Trading side chains on an antibody Fv against a Streptomyces carrier domain

The problem with this site is that it is greasy and acidic at once. The target is a carrier domain-containing protein from Streptomyces, one of a family whose members shuttle intermediates between enzymes. The patch in question has a few leucine, isoleucine and phenylalanine side chains set among aspartates and glutamates, with an arginine close by. A binder has to cover the hydrophobic part without stranding polar groups or crowding negative charge against negative charge. The structures and outcomes below were all computed, not measured: each binding label rests on how the interface scored in a predicted structure.

Target sequence: MTSSTGTPALNEDETRSKVYAIVGAMAPAGDATLTDDTELFADLAYDSLRLIELTLALEEGFGLGELAQERTATVTTLGDIVRLVTEVRRETEARRAEAGR
Starting Fv, heavy chain (HC) then light chain (LC): VH: DVQLQESGPSLVKPSQTLSLTCSVTGDSITRGLLSWIRKFPGNRLEYMGFVLYGGSTNYNPSLKSRISITRDTSKNQYYLDLNSVTTEDTATYYCANKGFAYWGQGTLVTVSA VL: DIVLTQSPATLSVTPGNSVSLSCRASQSINTNVHWYQQKSHESPRLLIKYASTLQSGIPSRFSGSGSGTDFTLSINSVETEDFGMYFCQQTLGLPFTFGGGTKLEIK

Numbering runs sequentially along each chain. In the starting model, HC Arg31 formed a salt bridge with target Glu59, HC Leu33 and LC Phe96 both covered target Leu49, and HC Phe50 sat on target Ile52. The LC also lay along target Asp47 and Ser48. Each trial changed two residues of the best design so far, which I'll call the template.

Trial 1 combined HC p.Arg31Asn in CDR-H1 with HC p.Gly54Asp in CDR-H2. With both in place, binding to the target was predicted to be about the same as for the template, so the template stayed. Asn31 lost the salt bridge to target Glu59 and made no steady contact. Asp54 packed on target Glu66, but with like charge close to both Glu59 and Glu66. HC Tyr53 picked up a hydrogen bond to Glu59 and packing on Leu56, which may have offset those costs.

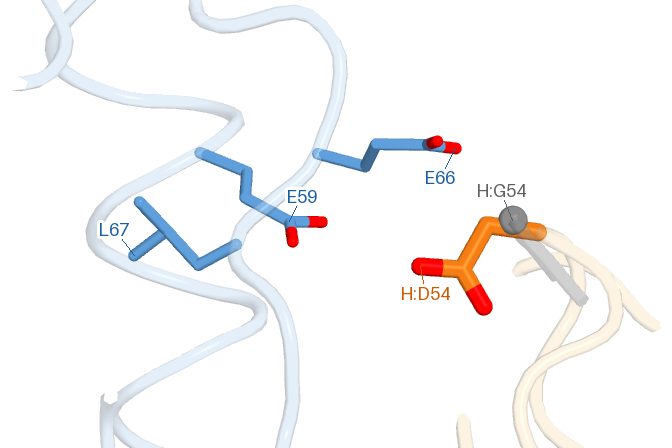
HC p.Gly54Asp near target Glu59, Glu66 and Leu67, with the old side chain in gray, the new one in orange and the target's residues in blue. In every panel, a dashed line is a polar contact in that particular model; the text goes by what most predictions agree on, which may be fewer bonds.

Trial 2 paired HC p.Thr57Phe in CDR-H2 with LC p.Leu92Trp in CDR-L3. The double mutant was predicted to rank below the template as a binder and was dropped. Thr57 had offered a backbone hydrogen bond to target Gln69. Leu92 had packed on Phe41 and Asp47 and made backbone hydrogen bonds with Ser48. The variant's pose was too uncertain to show what replaced these. Both mutations added a lot of bulk, so a poorer fit is a reasonable inference, but not one that can be pinned on either.

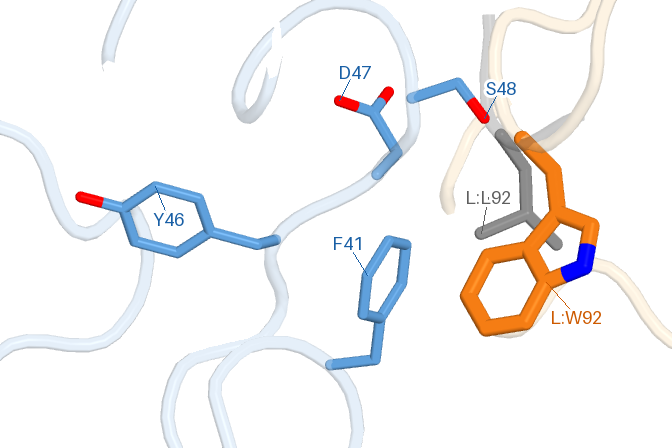
LC p.Leu92Trp with target Phe41, Tyr46, Asp47 and Ser48.

Trial 3 made two LC mutations, p.Tyr50Met in CDR-L2 and p.Leu94Asn in CDR-L3. Computed scoring placed the pair far below the template, which was kept. Tyr50 had packed on target Arg50 and Leu94 on target Ser48. The variant had no reliable pose, so its new contacts are unknown. Asn94 swapped a hydrophobic side chain for a polar one, which may have hurt, though Met50 changed at the same time.

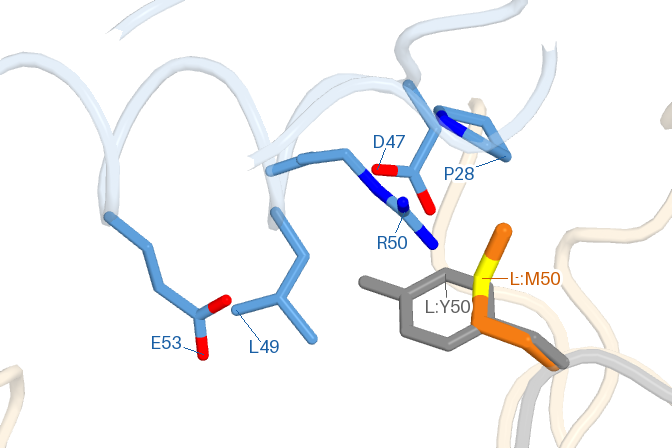
LC p.Tyr50Met, laid onto the earlier design's pose, with target Pro28, Asp47, Leu49, Arg50 and Glu53.

Trial 4 joined HC p.Gly55Lys in CDR-H2 to LC p.Leu94Ala in CDR-L3. With these mutations, binding was predicted to be far weaker than for the template, and they were not carried forward. Gly55 had given a backbone hydrogen bond to target Glu66, and Leu94 had packed on Ser48. Lysine has the right charge for a glutamate, so charge alone doesn't account for the drop. The bulk added at 55 or the bulk lost at 94 might, but the pose was too unsure to say.

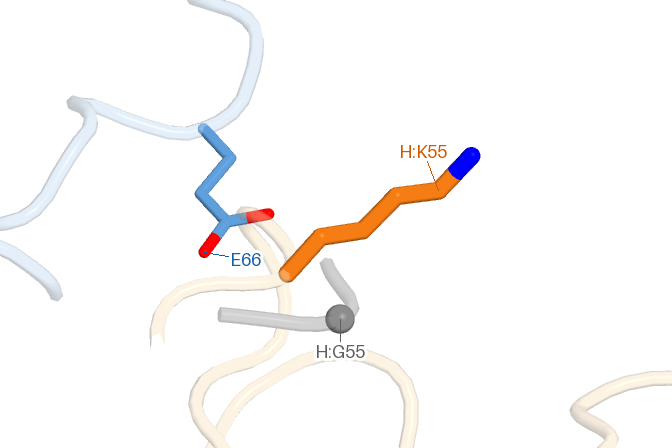
HC p.Gly55Lys, laid onto the earlier design's pose, with target Glu66.

Trial 5 tested HC p.Asn58Gln in CDR-H2 with LC p.Leu94Ser. The variant was predicted to rank far below the template, which stood. Asn58 had only grazed target Gln69, whereas Leu94 had packed on Ser48. Losing hydrophobic bulk at LC 94 is the likelier cause, by inference, but again no trustworthy pose came out to confirm it.

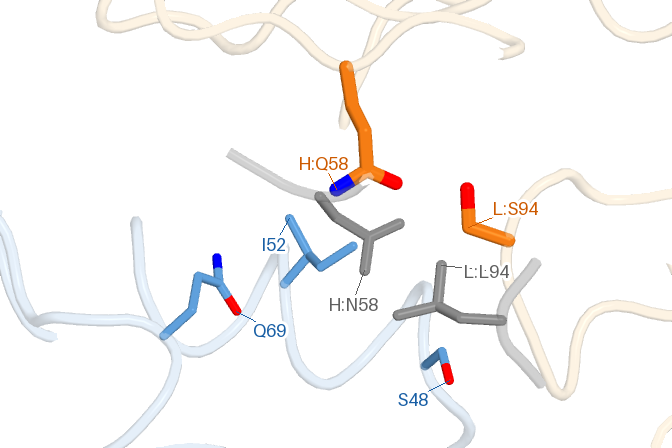
LC p.Leu94Ser and HC p.Asn58Gln with target Ser48, Ile52 and Gln69.

Trial 6 brought together HC p.Leu33Met in CDR-H1 and LC p.Phe96Trp in CDR-L3. Computed scoring put this design above the template, and it became the new one. Met33 still packed on target Leu49, as Leu33 had. Trp96 kept Leu49, reached Ile52 as well and added a hydrogen bond to Ser48. A larger aromatic ring that can also hydrogen bond plausibly suits this spot, though the trial doesn't separate the two mutations.

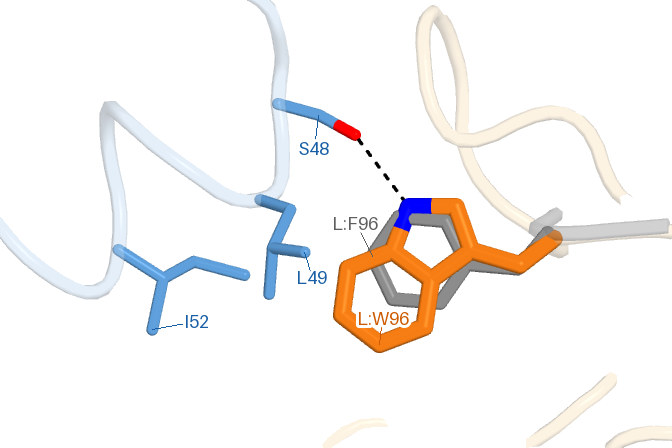
LC p.Phe96Trp with target Ser48, Leu49 and Ile52.

Trial 7 combined HC p.Thr57Val with LC p.Leu92Ser. With both in place, binding was predicted to be weaker than for the template, so neither was kept. Val57 held on to the backbone hydrogen bond to target Gln69. Leu92 had packed on Asp47 and made backbone hydrogen bonds with Ser48, while Ser92 only brushed both residues. The smaller side chain at 92 probably cost more, judging by the contacts.

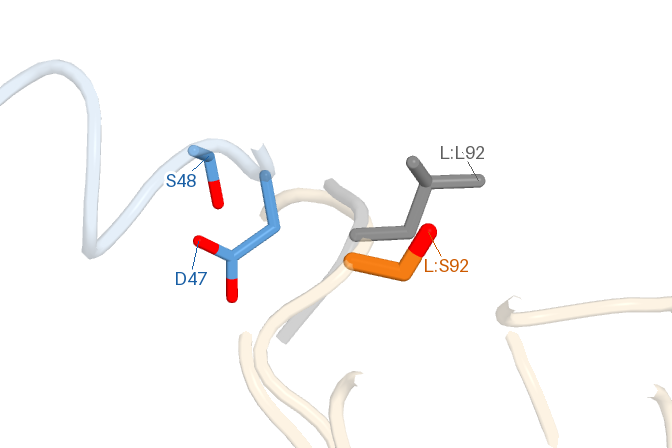
LC p.Leu92Ser with target Asp47 and Ser48.

Trial 8 put two asparagines into CDR-H2, HC p.Leu52Asn and HC p.Ser56Asn. The pair was predicted to rank far below the template and was rejected. Leu52 had packed on target Ile52. Ser56 had hydrogen bonded to Glu66 and Gln69. The new placement couldn't be modelled with confidence, but a polar amide in place of a leucine facing an isoleucine is a poor match on general grounds.

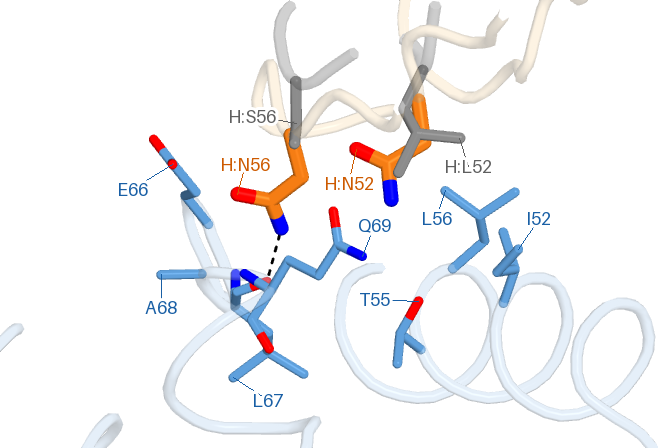
HC p.Ser56Asn and HC p.Leu52Asn with target residues including Ile52, Leu56, Glu66 and Gln69.

Trial 9 paired HC p.Phe50Ser in CDR-H2 with HC p.Gly99Ala in CDR-H3. Computed scoring placed it below the template, which remained. Phe50 had covered target Ile52, and Ser50 made no steady contact. Ala99 touched Leu49 and Glu53 as lightly as Gly99 had. HC Asn58 gained a hydrogen bond to Gln69, but Met33 lost its packing on Leu49. The missing aromatic ring at 50 is the most visible deficit.

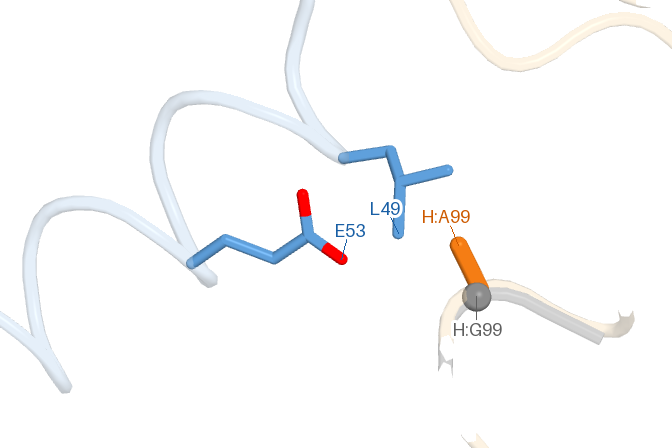
HC p.Gly99Ala with target Leu49 and Glu53.

Trial 10 made two LC mutations, p.Asn32Tyr in CDR-L1 and p.Tyr50Gln in CDR-L2. With them, binding was predicted to be weaker than for the template, so they were left behind. Tyr32 actually gained contacts, hydrogen bonding to the backbone of target Ala45 and Tyr46. Gln50 gave up Asp47 and Arg50 for packing on Pro28. Elsewhere, HC Met33 and HC Leu52 lost their hydrophobic contacts, so the local gain may have come at the expense of the rest of the interface.

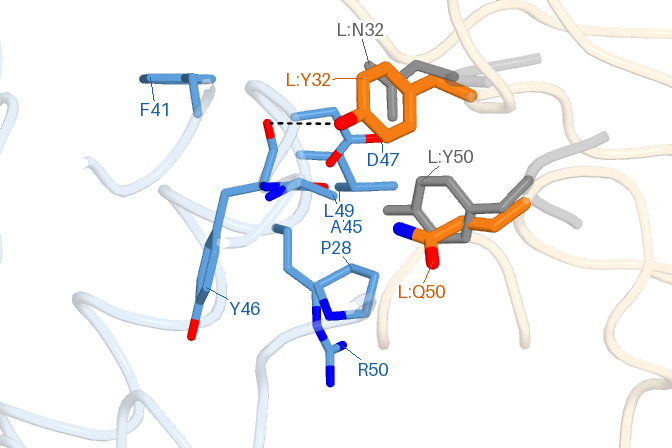
LC p.Asn32Tyr and LC p.Tyr50Gln with target residues including Pro28, Ala45, Asp47 and Arg50.

Trial 11 returned to HC p.Arg31Asn, this time with HC p.Phe50Leu. The double mutant was predicted to rank far below the template, which was retained. The salt bridge from Arg31 to target Glu59 went, and Leu50 barely reached Ile52, where Phe50 had packed. Losing charge pairing and aromatic surface together may explain the size of the drop. Arg31Asn had been tolerated in trial 1 beside a different partner.

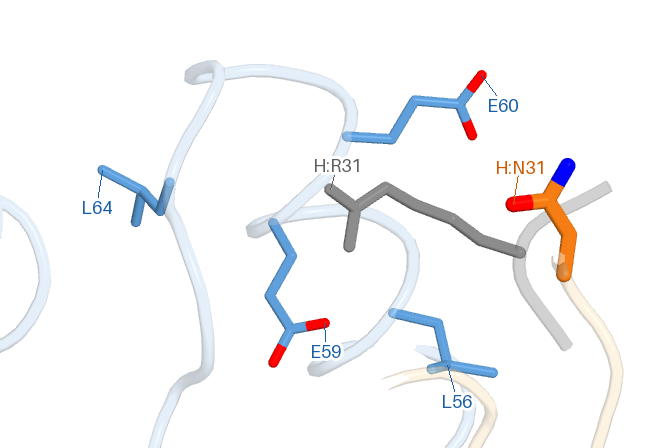
HC p.Arg31Asn with target Leu56, Glu59, Glu60 and Leu64.

Trial 12 joined HC p.Leu52Pro in CDR-H2 to LC p.Tyr50Lys in CDR-L2. Computed scoring placed it far below the template, and it went no further. Leu52 had packed on target Ile52, and LC Tyr50 had touched Asp47 and Arg50. Without a dependable pose, the contacts don't show which change did the damage.

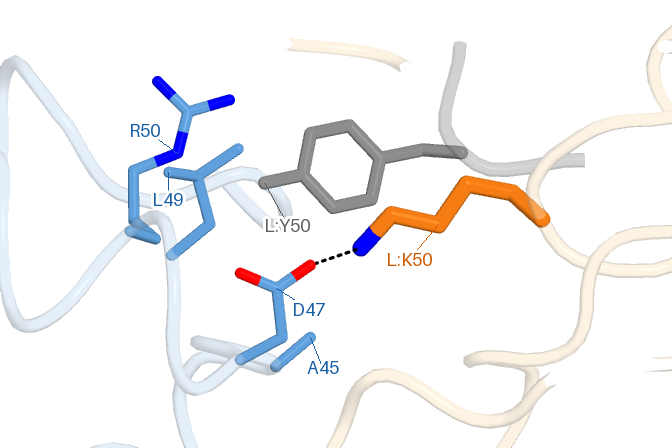
LC p.Tyr50Lys with target Ala45, Asp47, Leu49 and Arg50.

Trial 13 combined HC p.Leu34Gly in CDR-H1 with LC p.Gly93Asp in CDR-L3. With both in place, binding was predicted to be stronger than for the template, and the pair was carried forward. The mutated residues don't explain this directly: HC 34 had no steady target contact before or after, and LC 93 only skimmed Ser48 both times. Around them, HC Arg31 gained a hydrogen bond to the backbone of target Leu64 and HC Tyr53 packed on Leu56, while Met33 let go of Leu49.

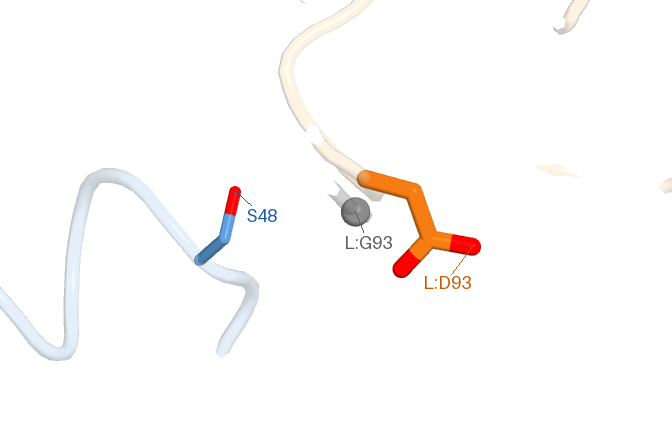
LC p.Gly93Asp with target Ser48.

Trial 14 paired HC p.Ser56Gly in CDR-H2 with LC p.Asn32Ser in CDR-L1. The variant was predicted to rank above the template and replaced it. Gly56 lost the serine's side-chain hydrogen bond to target Glu66 but kept the backbone one. Ser32 still packed on Asp47 and added a hydrogen bond to it. A small hydroxyl beside an aspartate is a sensible match, though the gain can't be assigned to one mutation.

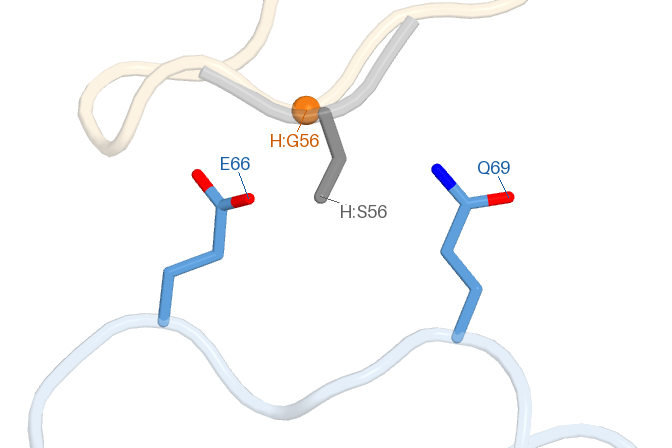
HC p.Ser56Gly with target Glu66 and Gln69.

Trial 15 made two CDR-L3 mutations, LC p.Asp93Tyr and LC p.Trp96Ile. Computed scoring placed them below the template, so both were discarded. Tyr93 skimmed target Ser48 just as Asp93 had. Trp96 had covered Leu49 and Ile52 and hydrogen bonded to Ser48, and Ile96 made no steady contact. Some packing returned through HC Met33 and LC Leu94, but evidently not enough to replace the indole.

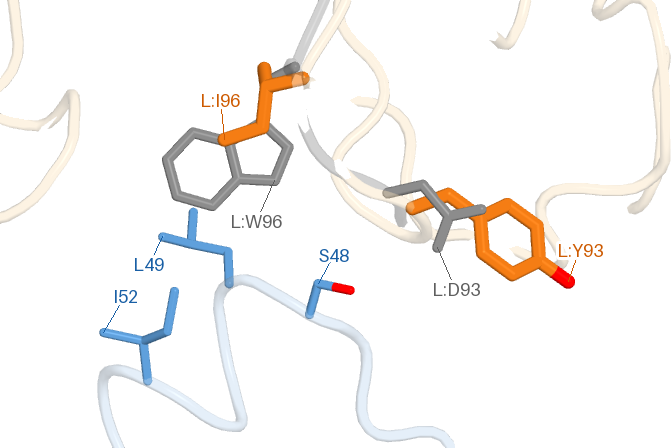
LC p.Trp96Ile and LC p.Asp93Tyr with target Ser48, Leu49 and Ile52.

Trial 16 brought in HC p.Phe50Tyr in CDR-H2 and LC p.Tyr50Thr in CDR-L2. With both, binding was predicted to be stronger than for the template, and they were adopted. Tyr50 on the HC kept target Ile52 and added packing and a hydrogen bond to Gln69. Thr50 on the LC swapped packing on Asp47 and Arg50 for a hydrogen bond to Arg50 and packing on Pro28. Keeping the ring while adding a hydroxyl probably helped on the HC side, but the share of each mutation is unknown.

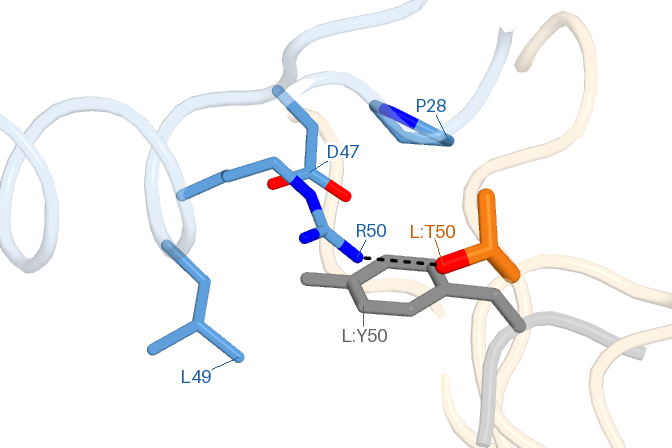
LC p.Tyr50Thr with target Pro28, Asp47, Leu49 and Arg50.

That design was the overall best, predicted to bind far more strongly than the starting Fv.

Final Fv, HC then LC: VH: DVQLQESGPSLVKPSQTLSLTCSVTGDSITRGMGSWIRKFPGNRLEYMGYVLYGGGTNYNPSLKSRISITRDTSKNQYYLDLNSVTTEDTATYYCANKGFAYWGQGTLVTVSA VL: DIVLTQSPATLSVTPGNSVSLSCRASQSINTSVHWYQQKSHESPRLLIKTASTLQSGIPSRFSGSGSGTDFTLSINSVETEDFGMYFCQQTLDLPWTFGGGTKLEIK

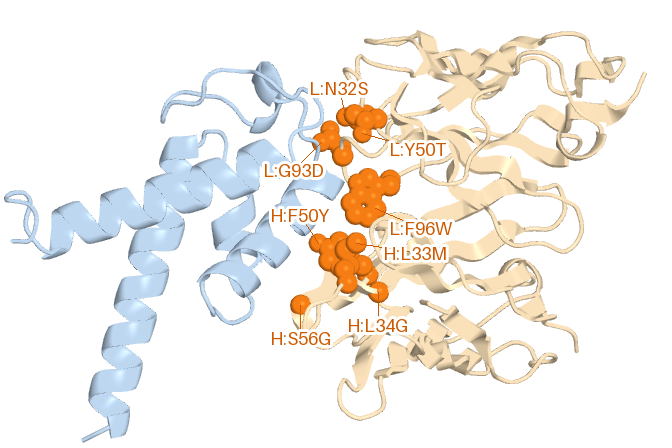
The whole final complex, with the target in pale blue, the binder in pale orange and the side chains that differ from the start as orange spheres.

So what does this target want? The predictions favored aromatic side chains over the hydrophobic patch. At LC 96, Trp covered target Leu49 and Ile52, and Ile did not. At HC 50, Tyr did best, while both trials without a ring there fell back. LC 92 favored Leu, since Trp and Ser each came with a loss. LC 94 also favored Leu: Asn, Ala and Ser all coincided with large drops, although Leu94 shows no lasting contact in the final model. HC 52 looked best left as Leu.

Around the acidic rim, the predictions favored small residues and backbone hydrogen bonds. HC Gly54 and Gly56 met target Glu66 that way, HC Thr57 met Gln69, and LC Ser32 suited Asp47. HC Arg31 is worth keeping near the glutamates, though its loss was tolerated once. At LC 50, Thr was the only replacement in a design that improved.

What to avoid, on this evidence, is polar or shrunken side chains over the hydrophobic patch, and extra negative charge near Glu59 and Glu66. Every trial changed two residues at once, so these are leanings to test one mutation at a time.